# Designing an antibody against a Lactococcin 972 family bacteriocin

The target is a Lactococcin 972 family bacteriocin from Cellulomonas: MHSRRTITTLTLSAALALGGLTAATPAQAYDYLHDGVRIRSEPYTYAGVVGAGYPGQGAERLGLRQGSTYSYSNQWGTGTSSLWARNRNLVTGAVGWSGSFLIS

The starting antibody, with heavy (HC) and light (LC) chains each numbered sequentially: VH: EVQLQQSGPELVKPGASVKISCKASGYTFTSSVINWVKQSPEKSLEWIGEMPIGIGKTTYNQNFKAKATLTVDQSSSTAYMQLKSLTSEDSAVYYCARLQETTNVFDPNGLDVWGTGTTVTVSS VL: DIQMTQSPASLSASVGATVTITCRTSENIFDSLAWYQQRQGKSPQLLVYAASKLADGVPSRFSGSGSGTQYSLKINSLQSEDVARYYCQHKYRDHWTFGGGTQLEIK

All structures and outcomes here are computed predictions about the binding interface, not measurements.

## CDR-H3 and its neighboring loops

Problem: What does HC P108D do in CDR-H3?

Solution: It scores above the starting design and becomes the baseline. HC Pro108 only rests against target Arg38, whereas aspartate forms salt bridges with both Arg38 and Arg40. Pairing a negative charge with two positive ones probably explains the gain.

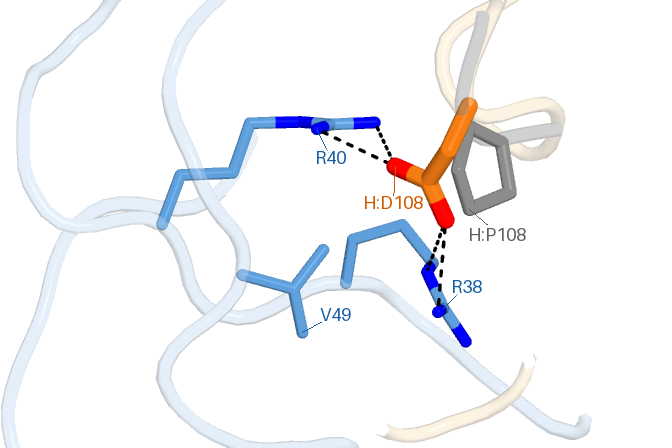
HC P108D beside target Arg38, Arg40 and Val49, with the old side chain gray, the new one orange and target residues blue. Here and below, any dashes link polar atoms that lie close in one sampled model; only those that persist from model to model count as bonds in the text.

Problem: How does LC R93Y fare in CDR-L3?

Solution: It is predicted to be tolerated, without displacing the baseline. Tyrosine keeps arginine's contact with target Val50 and adds Ser41, while the backbone hydrogen bond moves from Val49 to Gly48. The positive charge seems dispensable.

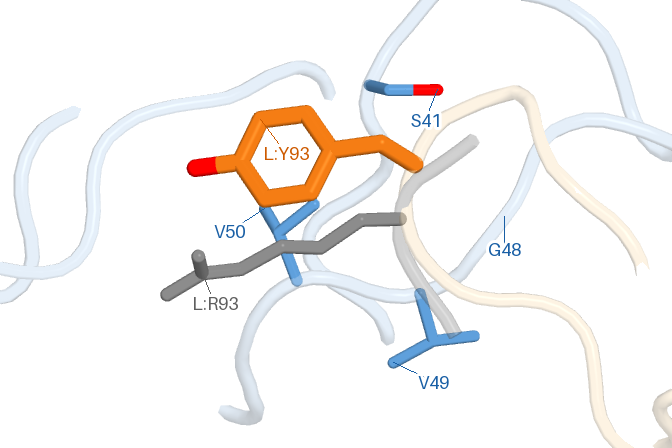
LC R93Y with target Ser41, Gly48, Val49 and Val50.

Problem: What happens with HC G56S in CDR-H2 and HC E101H in CDR-H3?

Solution: The pair scores far below the baseline. Both original residues merely graze the target around Tyr46, and neither replacement makes lasting contact. Such small contact changes do not explain the drop.

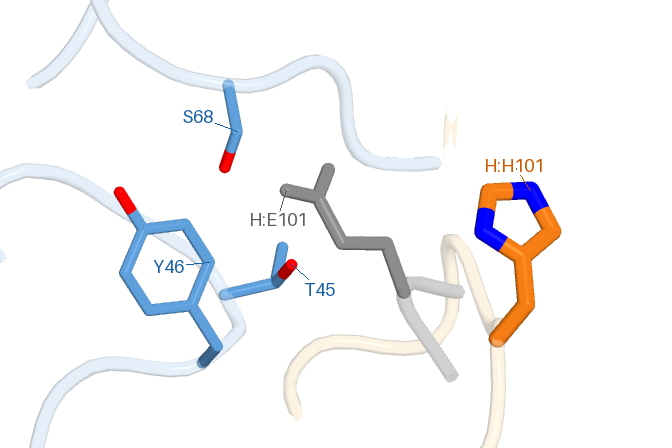
HC E101H with target Thr45, Tyr46 and Ser68.

Problem: What about HC K57R in CDR-H2, with HC E101S and F106Q in CDR-H3?

Solution: By the model, this design is much less likely to bind. HC Phe106 lies against target His34, Gly36, Val37 and Leu102. Glutamine reaches much the same patch and hydrogen bonds to the Gly36 backbone, but may suit its nonpolar parts poorly. The other two positions make little contact before or after, though they could share the blame.

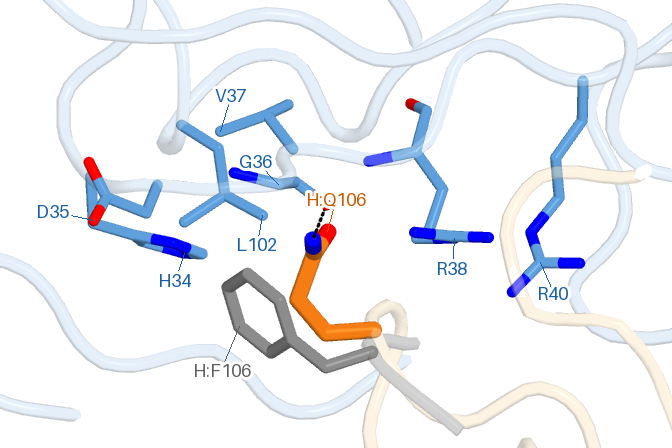
HC F106Q with target His34, Gly36, Val37, Arg38 and Leu102.

## Along CDR-H3 and across to the light chain

Problem: How does the interface respond to HC T103D and D108F?

Solution: The combination is predicted to be very damaging. HC Asp103 preserves threonine's hydrogen bonds to target Ser71 but packs only against Tyr70, giving up Thr69 and Ser71. HC Phe108 loses both salt bridges and finds no stable contact in return, a plausible source of the decline.

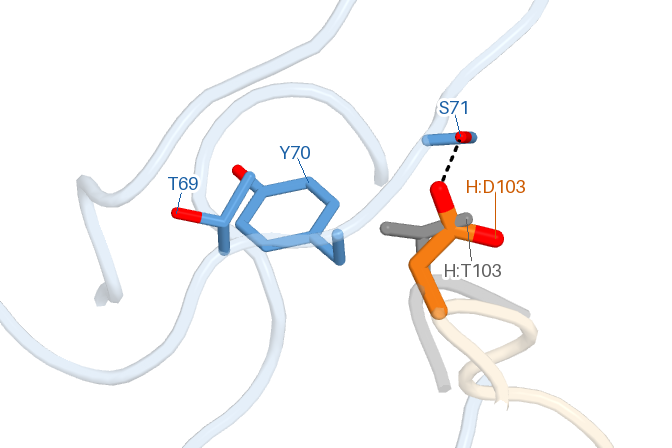
HC T103D with target Thr69, Tyr70 and Ser71.

Problem: What follows from HC T102I and D108L?

Solution: The design falls far below the baseline. HC position 102 only brushes the target either way. HC Leu108 touches target Arg38 but cannot form salt bridges, and neighboring HC Thr103 loses part of its hold on Thr69 through Ser71. Neither substitution is isolated as the cause.

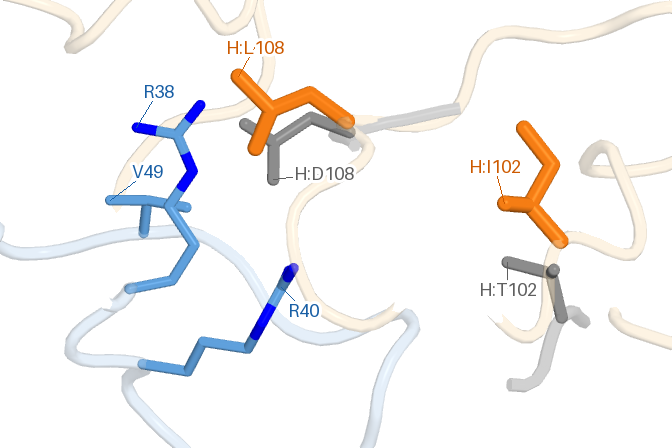
HC D108L and T102I with target Arg38, Arg40 and Val49.

Problem: What is the effect of HC T103S with LC W96L in CDR-L3?

Solution: The two score about level with the baseline, which stays. LC position 96 has no consistent contact in either form. HC Ser103 loses threonine's contacts with target Thr69, Tyr70 and Ser71, so the even result is hard to explain, although LC Arg93 gains a backbone hydrogen bond to Ser41.

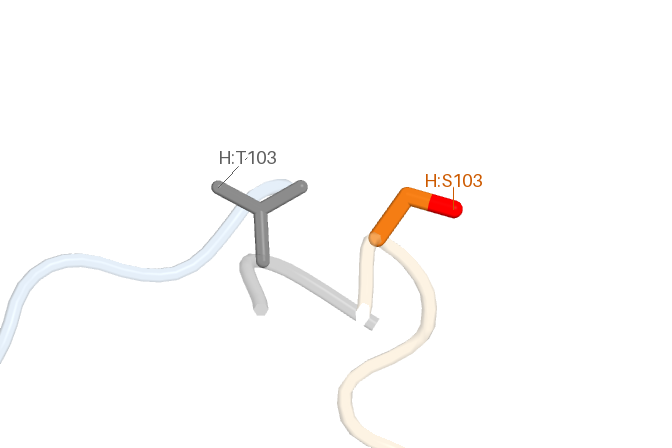
HC T103S, with the old binder laid onto the new pose.

Problem: Where do HC D107G and the CDR-L1 substitution LC S32P lead?

Solution: Binding becomes much less likely, by the model. HC Asp107 loses its faint contact with target Arg40, and LC position 32 its faint contact with Val49. Glycine loosens a backbone and proline restricts it, so altered loop shapes may matter more than these contacts.

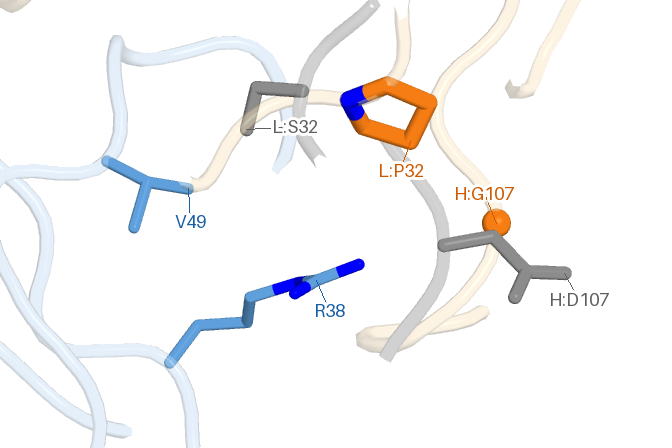
LC S32P and HC D107G with target Arg38 and Val49.

Problem: What does LC R93K change?

Solution: It is predicted to be neutral, and the baseline stands. Lysine reproduces arginine's packing on target Val50 and its backbone hydrogen bond with Val49, as might be expected of another long, positive side chain.

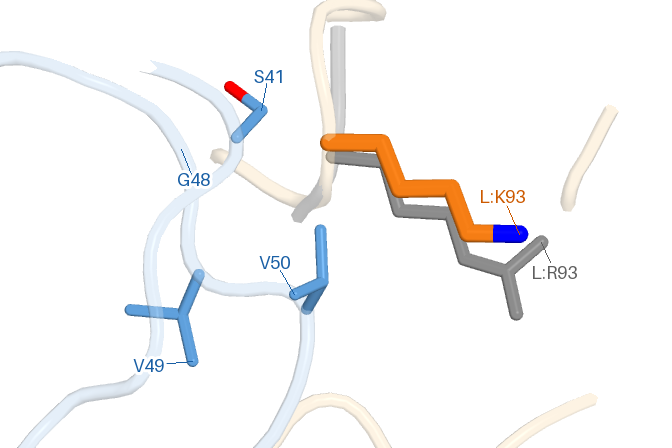
LC R93K with target Ser41, Gly48, Val49 and Val50.

Problem: How does HC D108Y fare alone?

Solution: It scores far below the baseline. The salt bridges to target Arg38 and Arg40 vanish, and tyrosine, like phenylalanine earlier, settles against nothing. New backbone hydrogen bonds from HC Phe106 and Asp107 do not compensate. An aromatic ring seems a poor fit here.

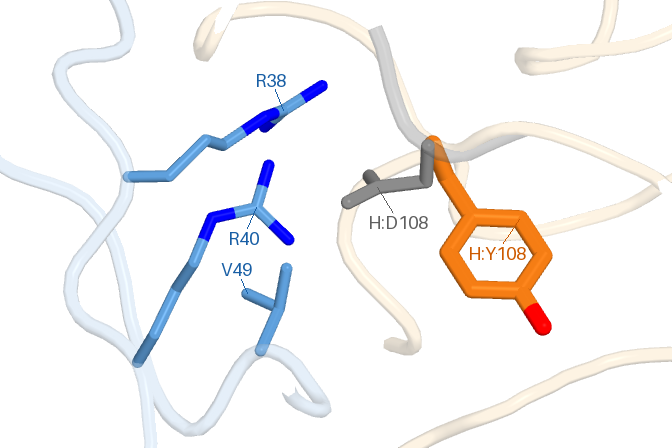
HC D108Y with target Arg38, Arg40 and Val49.

## The CDR-H3 tip and CDR-H2

Problem: What do HC V105T and F106W do together?

Solution: They are predicted to be damaging. HC Thr105 keeps valine's contacts with target Arg40, Tyr70 and Trp84 but loses Thr45. HC Trp106 retains only Leu102, leaving His34, Gly36 and Val37. The larger ring may fit badly, though the added polarity next door could also contribute.

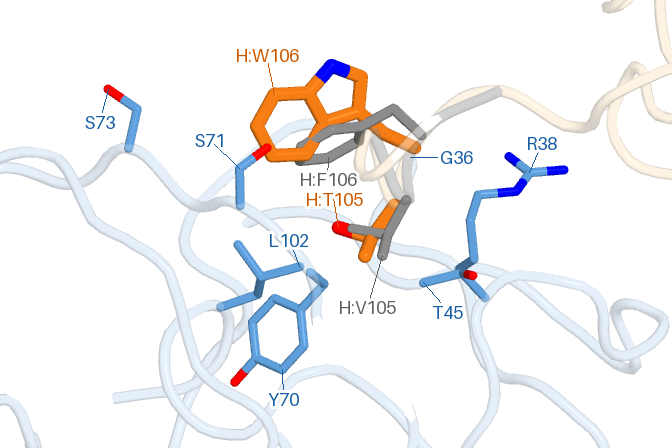
HC V105T and F106W with target Gly36, Arg38, Thr45, Tyr70 and Leu102.

Problem: How does CDR-H2 take HC G56V?

Solution: The design is less likely to bind, by the model. Glycine skims target Tyr44 and Tyr46, while valine makes no lasting contact. Since serine also appeared in a lower-scoring design, the loop may need glycine's backbone freedom.

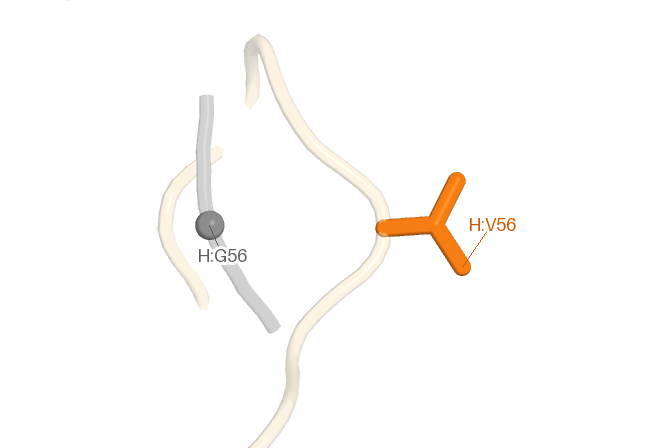
HC G56V, with the old binder laid onto the new pose.

Problem: What comes of HC E101K with V105P?

Solution: The pair is predicted to be advantageous, and both enter the baseline. HC Lys101 packs against target Tyr46, which glutamate hardly reached. HC Pro105 keeps Tyr70 and the backbone hydrogen bond to Arg40, trading Thr45 and Trp84 for Leu102. Better packing and a stiffer loop could both contribute.

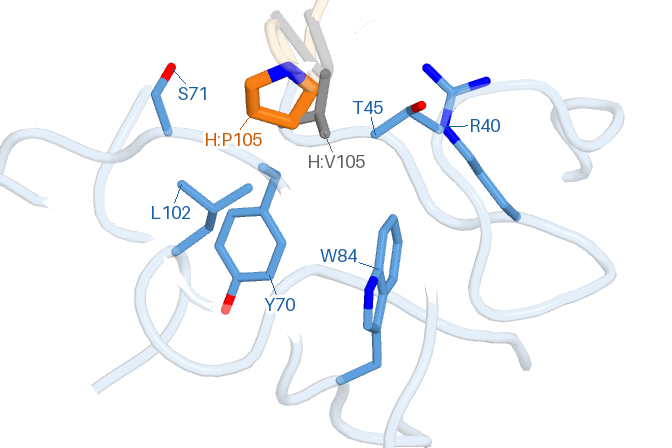
HC V105P with target Arg40, Thr45, Tyr70, Trp84 and Leu102.

Problem: What happens with HC P105T?

Solution: It lands far below the new baseline. Threonine adds a hydrogen bond to target Arg40 but loses Leu102. Nearby, HC Lys101 leaves Tyr46 and HC Thr102 loses its backbone hydrogen bond to Thr45. Proline's rigid, nonpolar ring appears to organize the loop, which outweighs an extra polar contact.

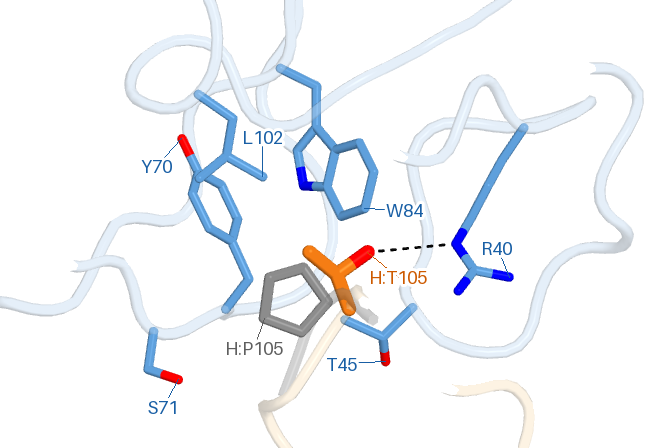
HC P105T with target Arg40, Tyr70 and Leu102.

Problem: And HC K101F with P105V?

Solution: This pair scores below the baseline. HC Phe101 keeps target Tyr46 and adds Ser68, while HC Val105 keeps proline's contacts and adds Trp84. Broader packing does not explain a decline, but HC Asp107 loses its backbone hydrogen bond to Arg40, perhaps reflecting a less constrained loop.

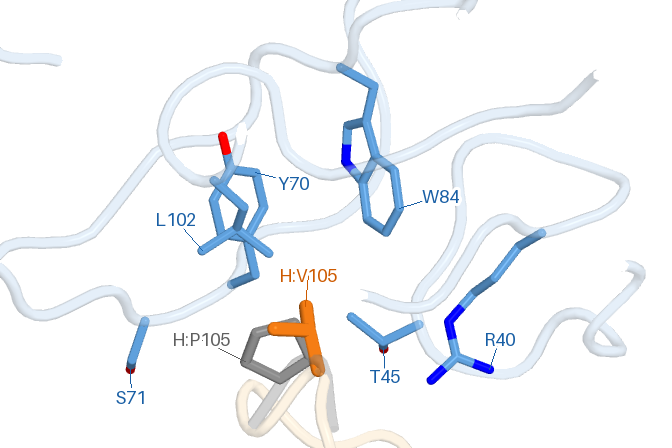
HC P105V with target Arg40, Tyr70, Trp84 and Leu102.

## Around target Tyr70, Val49 and Glu42

Problem: What results from HC T103I, HC D108I and LC R93H?

Solution: By the model, the design is more likely to bind, and all three are carried forward. HC Ile103 extends packing from target Tyr70 to Thr69 and Ser71, keeping the backbone hydrogen bonds. HC Ile108 exchanges its salt bridges for packing on Arg38 and Val49, the latter a contact leucine never made. LC His93 keeps Val50 but drops Ser41 and Gly48. Added nonpolar contact may offset the lost charge pairing, though no substitution can be credited alone.

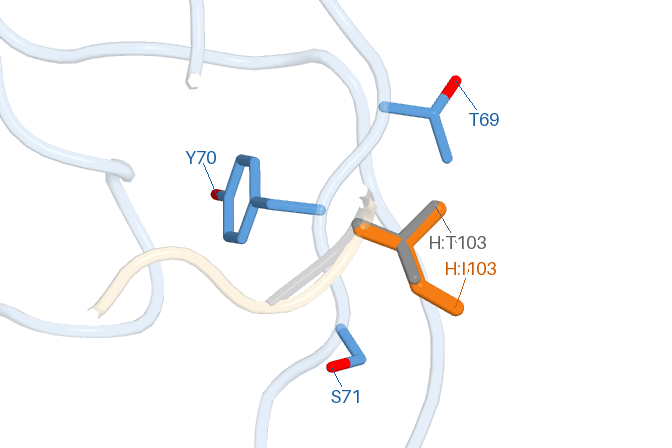
HC T103I with target Thr69, Tyr70 and Ser71.

Problem: How do HC V33L in CDR-H1, HC T102H and LC D94L in CDR-L3 fare?

Solution: They are predicted to be strongly damaging, so the baseline stays. HC Leu33 still meets target Tyr46, and HC His102 adds contacts with Thr45. LC Leu94 packs on Glu42 and Ala47, removing a like-charge pairing with Glu42 but also a hydrogen bond to Ser41. HC Lys57 loses its salt bridge to Glu42 too. These polar losses may be responsible.

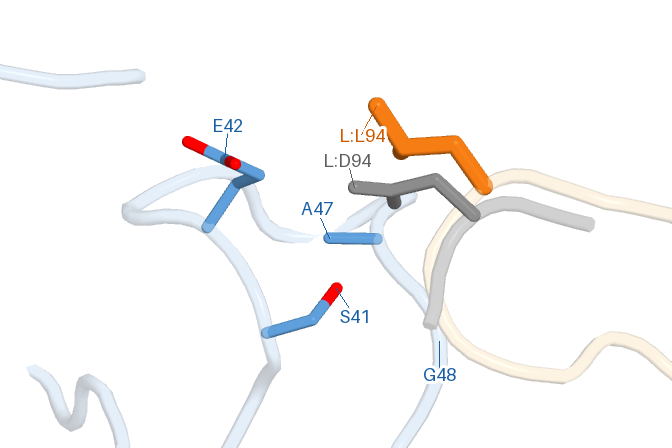
LC D94L with target Ser41, Glu42, Ala47 and Gly48.

## What this target wants

The best design carries HC E101K, T103I, V105P and P108I with LC R93H, and scores far above the start: VH: EVQLQQSGPELVKPGASVKISCKASGYTFTSSVINWVKQSPEKSLEWIGEMPIGIGKTTYNQNFKAKATLTVDQSSSTAYMQLKSLTSEDSAVYYCARLQKTINPFDINGLDVWGTGTTVTVSS VL: DIQMTQSPASLSASVGATVTITCRTSENIFDSLAWYQQRQGKSPQLLVYAASKLADGVPSRFSGSGSGTQYSLKINSLQSEDVARYYCQHKYHDHWTFGGGTQLEIK

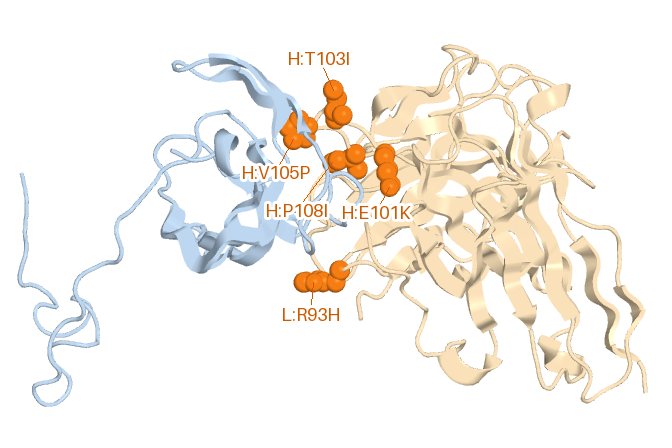
The final complex, with the target pale blue, the binder pale orange and changed side chains as orange spheres.

The predictions favor an interface centered on CDR-H3. It has nonpolar HC Ile103 along target Thr69 through Ser71, rigid HC Pro105 against Tyr70 and Leu102, and HC Phe106 over His34, Gly36 and Val37. The loop's backbone hydrogen bonds to target Arg38, Arg40, Thr45 and Ser71. HC position 108 suits a residue that engages target Arg38 and a second partner: aspartate with Arg40 or, alongside other substitutions, isoleucine with Val49.

Around that loop, HC Val33, Pro52 and Lys101 pack on target Tyr46, while LC Lys91 hydrogen bonds to its backbone and LC Phe30 covers Val49 through Gly51. The polar links from HC Lys57 to target Glu42 and LC Asp94 to Ser41 look worth keeping. LC position 93 accepts varied side chains against target Val50.

The predictions argue against aromatics at HC 108, threonine at HC 105 and replacing HC Gly56. Less certainly, because these substitutions came in groups, they also disfavor replacing HC Phe106 or putting glycine at HC 107 and proline at LC 32.